Designing a helical minibinder for a PilZ domain

A surface built from strands and loops poses a mixed chemical problem: its nonpolar side chains lie among charged groups and exposed backbone, so a binder must cover the greasy parts without stranding polar atoms away from water. Here that surface belongs to a PilZ domain-containing protein from Betaproteobacteria, and the binder has 80 residues. All structures and outcomes are computed, and none has been checked by experiment.

Target sequence: MRERRRNHRFNLQGKVLLELGGQRFEFPAADISVSGVGVMLDVAVLGAKPSGAVGICTIESPDLACPVEAYVSVMRIRRVGHQHLVGLRFESISDEQLQVIQAYESLLRARSAKRAAGPVSST

Starting binder: NRNRRKWRLVQRLVRLKHRLFDFLEELEEESEDEEIEERVEEIRRMAKRFLSRLYRERGNLEAMEEIVEEFIEFYRRVRQ

Co-folded model of the target and the binder:
Amino acid sequence: MRERRRNHRFNLQGKVLLELGGQRFEFPAADISVSGVGVMLDVAVLGAKPSGAVGICTIESPDLACPVEAYVSVMRIRRVGHQHLVGLRFESISDEQLQVIQAYESLLRARSAKRAAGPVSST
Amino acid sequence: NRNRRKWRLVQRLVRLKHRLFDFLEELEEESEDEEIEERVEEIRRMAKRFLSRLYRERGNLEAMEEIVEEFIEFYRRVRQ
């Protein structure tokens, strides 16, 4: 099955606390969207057959108004050098938490629009 | 083991939600009716709320069992 991103992913500085298979992990966040979060990790630490596994994540970032907590599924795993970029799909995100992510996306869009529109116009 | 049973309930509800969403996609492909499309989106929102409730109740096995049972009844009604 072909999987394509439907939602734009935005770079995120922060950490992801992942509980999977009775174990707890902490990874740096890579990106985020309304549908999931990306993390960089060595997939071997997740054990055998991590794809499709369900866990709990907590996303903490200075750029988010509050932590995002949800059930997640391990979706796509791509090798990047000696690590893997792992996509975690949100399975249980609340409307309130979704608004936290959308506020971050709006902030980034505003920064991009300002940069694109702001050649030096004053003396 | 109560913890293992809680995780089995989560996995079951996630799997059922994915099956429901597959069915809804088939309905959207067979229909070009805007009313059906709006109803499908409402059903998706309702299904997502079941998982949000499950997360909120994750420390309470009895509540989690009730939520999964309610979702199964919801799923059955949608399929009719």
């Amino acid at each position: 099955m072909r999987e394509r991103r439907r939602n734009h992913r935005f770079n995120l500085q922060g950490k992801v606390l992942l509980e999977l298979g009775g174990q707890r992990f902490e990874f740096p966040a890579a990106d985020i969207s309304v549908s999931g979060v990306g993390v960089m990790l060595d997939v071997a630490v997740l054990g055998a057959k991590p794809s499709g596994a369900v866990g709990i994540c907590t996303i903490e970032s200075p750029d988010l108004a509050c932590p995002v907590e949800a059930y997640v599924s391990v979706m796509r795993i791509r090798r990047v050098g000696h690590q893997h970029l792992v996509g975690l799909r949100f399975e249980s995100i609340s409307d309130e938490q979704l608004q936290v992510i959308q506020a971050y996306e709006s902030l980034l869009r505003a920064r991009s629009a300002k940069r694109a529109a702001g050649p030096v116009s004053s003396t | 083991n109560r913890n293992r049973r809680k995780w089995r309930l989560v996995q079951r509800l996630v799997r059922l939600k994915h099956r429901l969403f597959d069915f809804l996609e088939e309905l959207e492909e067979e229909s070009e009716d805007e009313e059906i499309e709006e109803r499908v989106e409402e059903i998706r929102r309702m299904a997502k709320r079941f998982l949000s409730r499950l997360y909120r109740e994750r420390g309470n096995l009895e509540a989690m069992e009730e939520i999964v049972e309610e979702f199964i009844e919801f799923y059955r009604r949608v399929r009719q």

On the binder's first helix, W7 lies against target V54, G55, I56 and Y71, while K17 and H18 make polar contacts with target E91. The second helix presents L51, L54 and Y55. Each candidate is made from the parent sequence, the best design so far, and its mutations carry forward only if it comes out ahead.

The first candidate changes L to A at position 51 and Y to W at position 55, and is predicted to boost binding. Alanine lets go of target E91 but stays against S92. Tryptophan gives up tyrosine's hydrogen bond to target E69, still covers I56, E69, A70 and Y71, and also reaches S92. Either mutation could be responsible, and both enter the parent sequence.

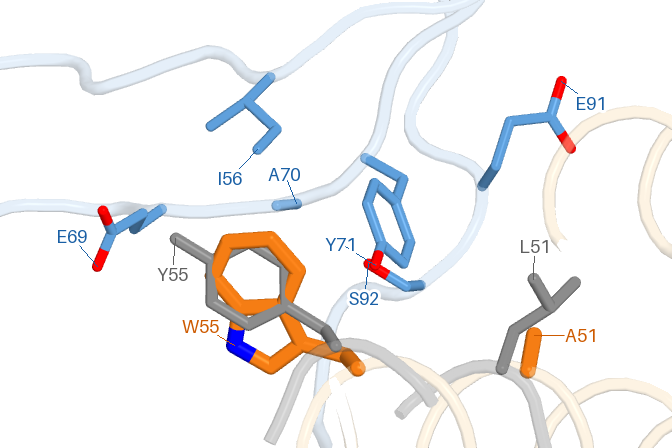
Y to W at position 55 and L to A at position 51, with old side chains gray, new ones orange and target residues, including Y71 and S92, blue. In every panel, a dashed line is a polar contact in that particular model; the description keeps to bonds found in a majority of the models.

Changing W to Q at position 7 is predicted to diminish binding sharply. No reliable bound arrangement emerges, which suggests that this parent depends on the broad ring covering target V54, G55, I56 and Y71.

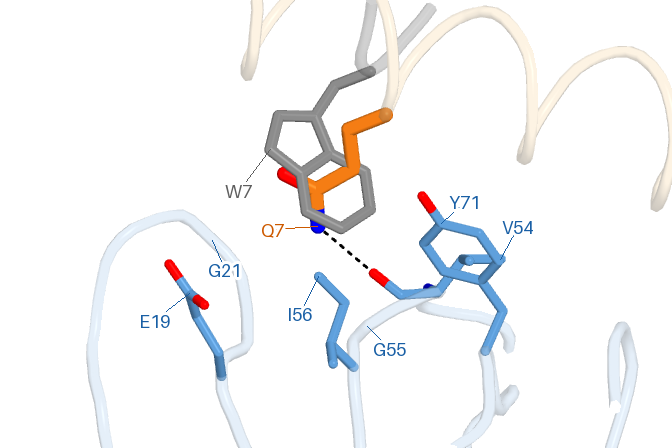
W to Q at position 7, near target V54, I56 and Y71.

E to Y at position 37 leaves the prediction about level. The glutamate, on the second helix, has no lasting target contact, whereas tyrosine rests on target R2 and hydrogen-bonds to its backbone. A new contact need not bring a gain.

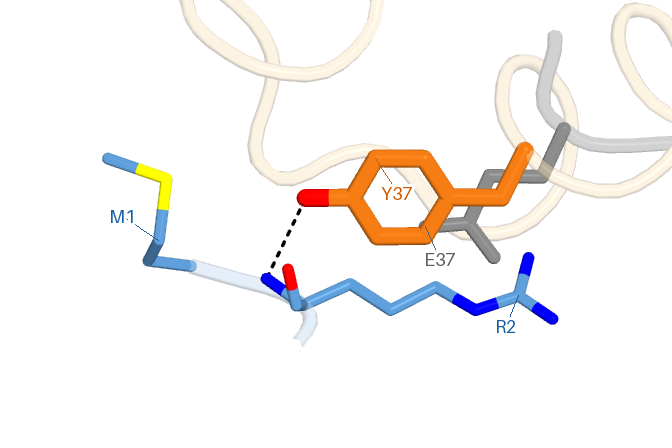
E to Y at position 37, near target M1 and R2.

A candidate with K to F at position 17, F to D at position 21 and R to E at position 58 comes out far behind in the prediction. It cannot be placed with confidence. Losing the salt bridge from binder K17 to target E91 is a plausible cause, though the mutations are not separated.

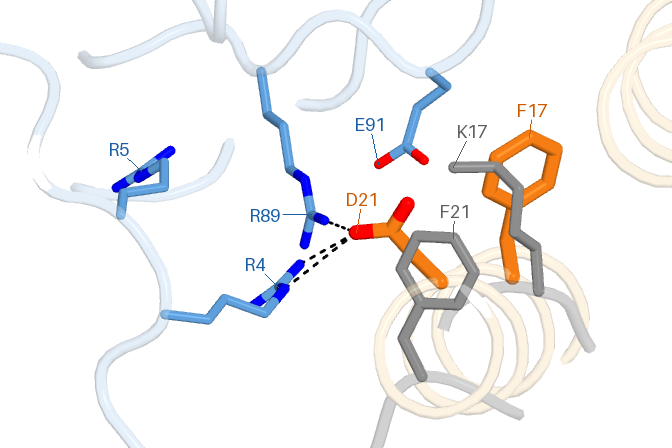
K to F at position 17 and F to D at position 21, with target R4, R89 and E91.

Together, L to I at position 54 and W to L at position 55 are predicted to diminish binding. Isoleucine only grazes target Y71, and leucine at 55 no longer reaches target I56 or E69. Binder A51 gains a backbone hydrogen bond to target S92, and binder R58 a salt bridge to target E69, but these apparently cannot repay the lost packing.

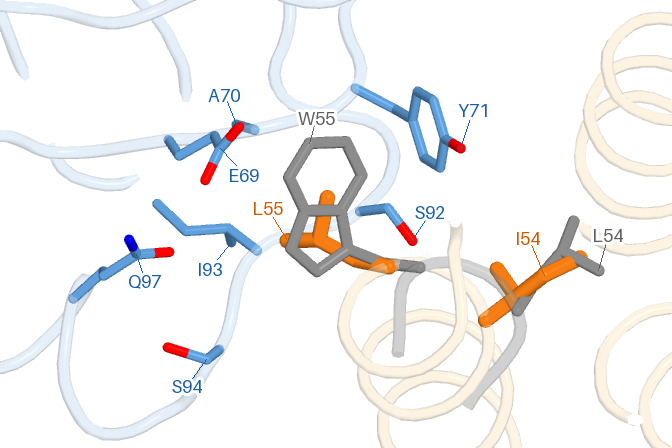
L to I at position 54 and W to L at position 55, near target Y71 and S92.

With V to A at position 10, R to I at position 44 and A to P at position 51, the candidate falls behind in the prediction. Positions 10 and 51 keep their partners and 44 still has none, but binder W7 loses target Y71. Proline, lacking a backbone NH, may also strain the second helix.

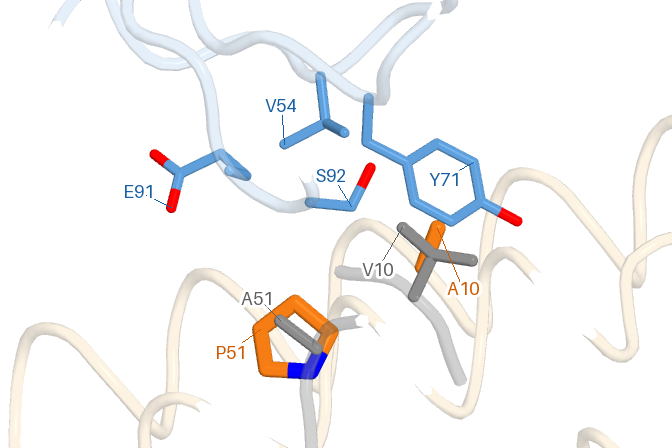
A to P at position 51 and V to A at position 10, with target Y71 and S92.

Combining E to K at position 25, R to L at position 44 and M to F at position 64 is predicted to diminish binding greatly, leaving no dependable pose. In the parent, E25 only brushes target R2, and M64, on the third helix, brushes target Y71. Charge repulsion or crowding is possible, but such light contacts explain little.

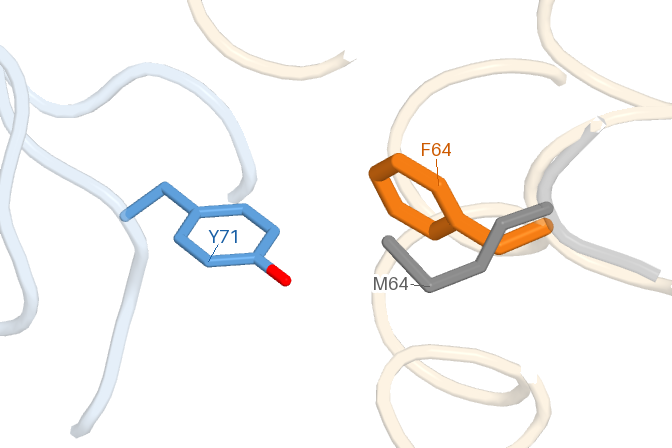
M to F at position 64, overlaid on the parent pose near target Y71.

Next come Q to E at position 11, E to G at position 28 and R to E at position 58, which come out behind in the prediction. Binder E11 loosens from target V54, although E58, in a loop, settles against target Y71. Glycine removes a salt bridge to target R2 and may weaken the first helix.

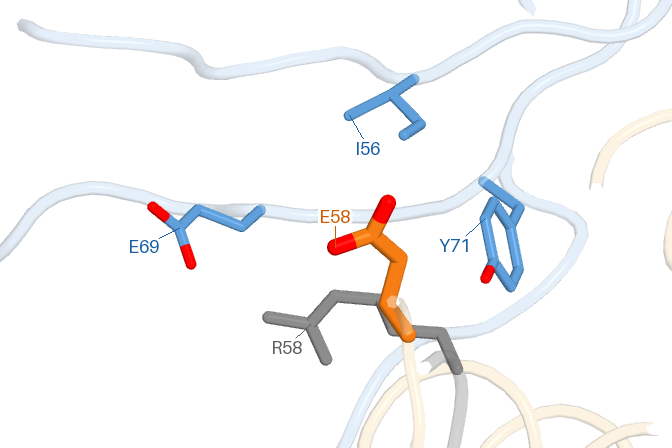
R to E at position 58, near target I56, E69 and Y71.

K to R at position 17, H to E at position 18 and E to Y at position 28 put the candidate far behind in the prediction. Its placement is uncertain. Binder H18 hydrogen-bonds to target E91 in the parent, so glutamate there would probably set acid against acid. Tyrosine at 28 also cannot keep the salt bridge to target R2.

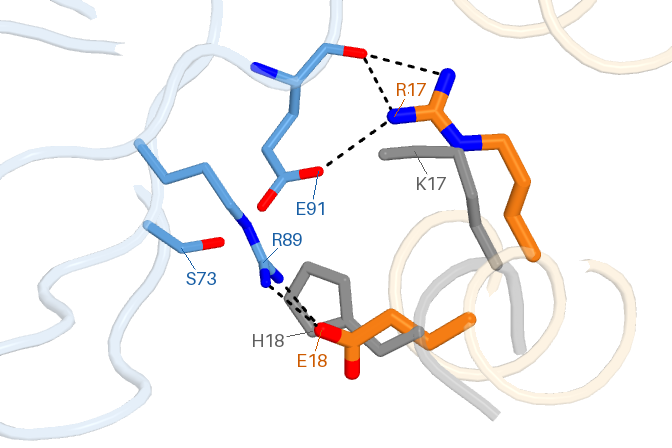
H to E at position 18 and K to R at position 17, near target R89 and E91.

On its own, W to F at position 55 is predicted to boost binding. Phenylalanine touches the same target residues, I56, E69, A70, Y71 and S92, while binder R58 gains a salt bridge to target E69. The smaller ring may fit this patch more comfortably, and it joins the parent sequence.

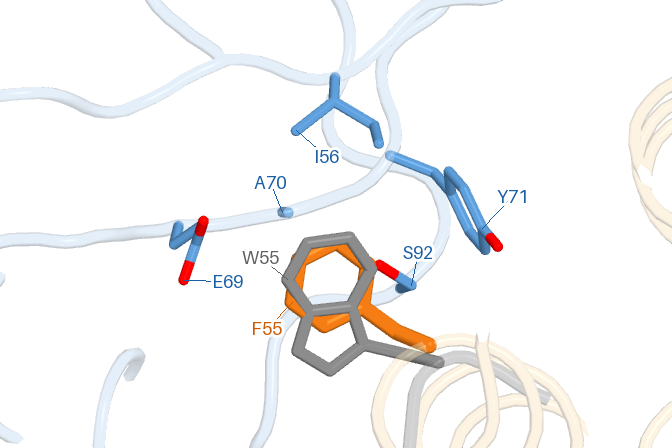
W to F at position 55, with target I56, E69, Y71 and S92.

The set of V to E at position 14, R to Q at position 44 and R to N at position 58 is predicted to diminish binding severely. No trustworthy complex results. Binder V14 sits against target E91, where another carboxylate would likely be repelled, and asparagine at 58 cannot form the salt bridge to target E69.

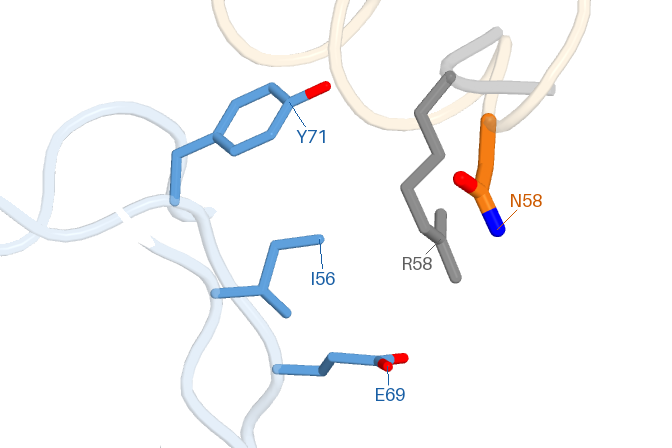
R to N at position 58, overlaid on the parent pose near target E69 and Y71.

A candidate carrying E to D at position 25, K to Q at position 48 and F to W at position 55 comes out behind in the prediction. Binder D25 has no stable partner, and Q48 only skims the target loop around S92. Tryptophan keeps the ring's contacts, but the bridge from binder R58 to target E69 disappears, consistent with undoing the phenylalanine gain.

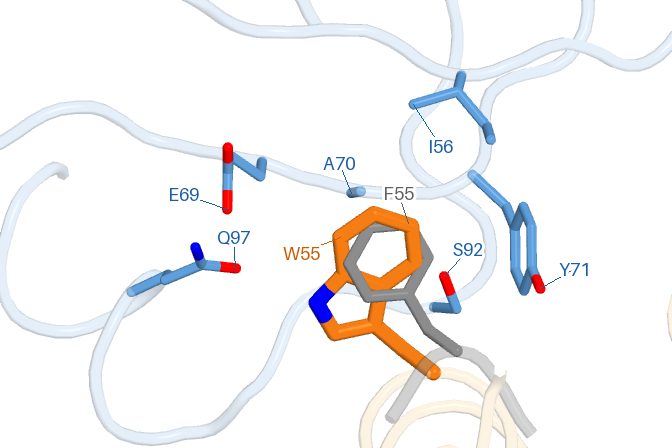
F to W at position 55, with target E69, Y71 and S92.

Changing Q to E at position 11, E to Y at position 37 and E to D at position 41 is predicted to boost binding. Position 11 stays on target V54. Position 37 trades contact with target M1 for packing and a backbone hydrogen bond at target R2, and position 41, previously unengaged, forms a salt bridge to that arginine. Elsewhere, binder H18 gains packing against target E91 and binder R58 loses its bridge. Since Y37 alone makes little difference in an earlier parent, D41 or the combination may matter, but neither is isolated. All three mutations carry forward.

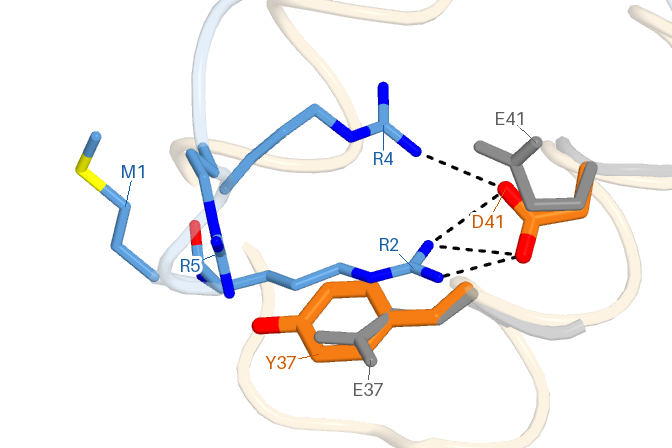
E to Y at position 37 and E to D at position 41, near target M1, R2 and R4.

F to Y at position 23 with F to W at position 55 leaves predicted binding essentially unchanged. Position 23 stays off the interface. Tryptophan loses target S92 while binder S52 gains a hydrogen bond to the backbone of target I93, so phenylalanine's advantage seems to depend on context.

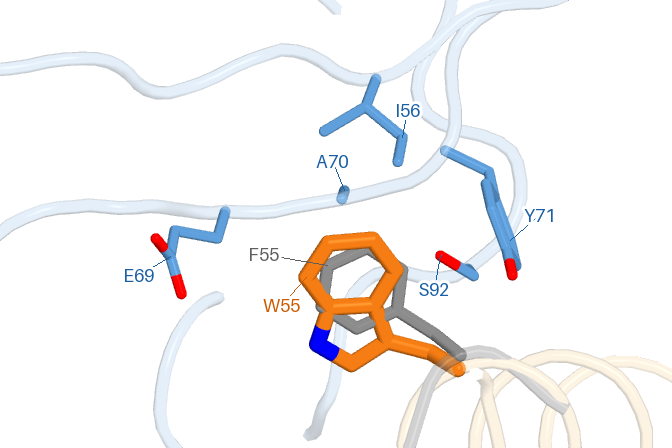
F to W at position 55, near target I56, A70 and Y71.

The prediction hardly moves for R to H at position 56. Neither side chain engages the target steadily, which probably explains the indifference.

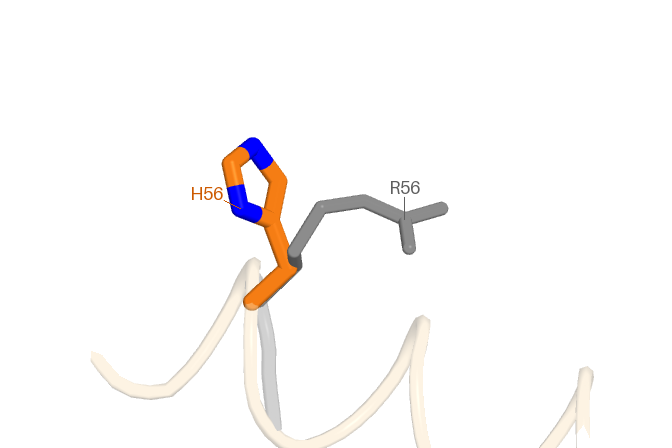
R to H at position 56, with no target residue close enough to draw.

With W to Q at position 7, K to Q at position 48 and R to H at position 56, the candidate comes out about even in the prediction. Binder Q7 replaces the ring's packing with a hydrogen bond to the backbone of target V54. Binder Q48 grazes target E91, and H56 remains uninvolved. Perhaps the interface gained since the earlier test of Q7 now makes tryptophan dispensable, though the accompanying mutations could contribute.

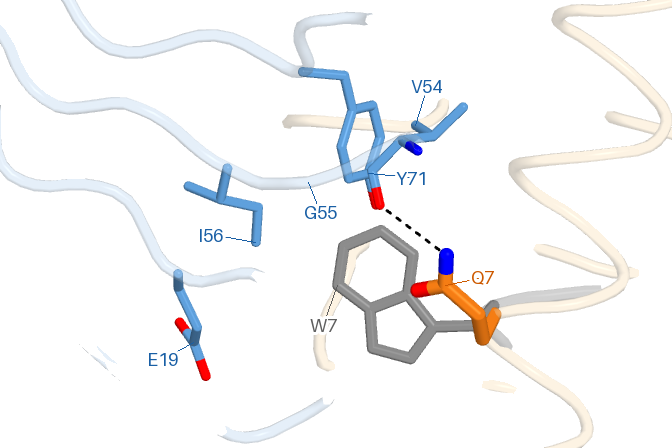
W to Q at position 7, with target V54, G55 and I56.

Pairing L to N at position 54 with F to L at position 55 is predicted to diminish binding drastically, and no convincing pose is found. Both parent residues lie against target Y71, so a polar amide and the loss of the aromatic ring probably leave that patch poorly covered.

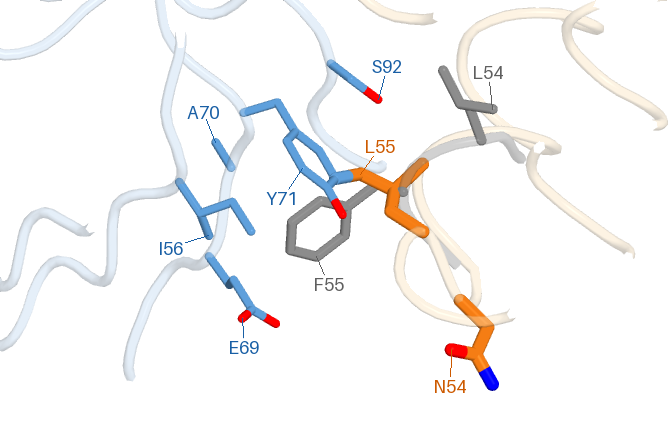
L to N at position 54 and F to L at position 55, near target A70 and Y71.

W to Q at position 7, R to E at position 8 and K to Q at position 48 roughly tie with the parent sequence in the prediction. Binder Q7 again exchanges packing for a bond to the backbone of target V54, Q48 just reaches target E91, and position 8 has no lasting contact with either charge.

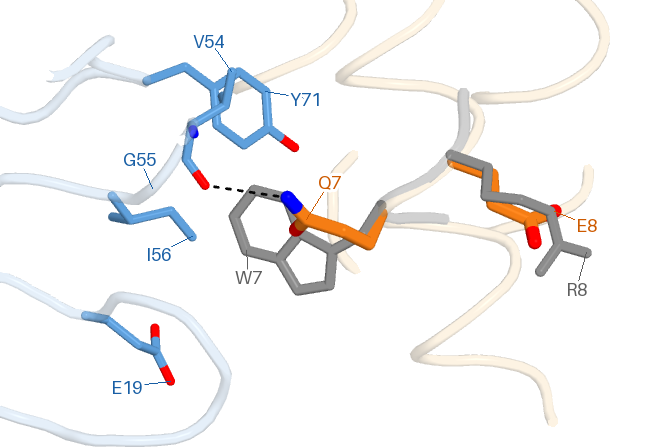
W to Q at position 7 and R to E at position 8, with target E19, V54 and Y71.

The best design overall carries E11, Y37, D41, A51 and F55. It comes out far ahead of the start in the prediction, with a confidently modelled interface.

Final binder: NRNRRKWRLVERLVRLKHRLFDFLEELEEESEDEEIYERVDEIRRMAKRFASRLFRERGNLEAMEEIVEEFIEFYRRVRQ

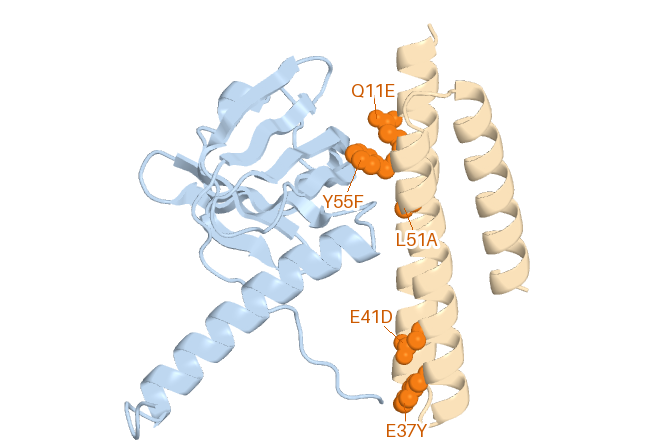
The final complex, with the target pale blue, the binder pale orange and side chains that differ from the start as orange spheres.

For this target, the predictions favor nonpolar cover around target Y71: an aromatic ring at binder position 55, preferably phenylalanine, with L54 and V10 alongside and alanine at 51 against target S92. Tryptophan is the safer choice at binder position 7, since glutamine is tolerated only in the later combinations. Around target E91, they favor keeping binder V14, K17 and H18. At the target's basic N terminus, they favor acids at binder positions 28 and 41 together with Y37, all engaging target R2.

The changes to avoid, judging from candidates with several mutations each, are acids at binder positions 14 and 18, loss of the charge at 17 or 28, proline at 51, a polar residue at 54 and leucine at 55.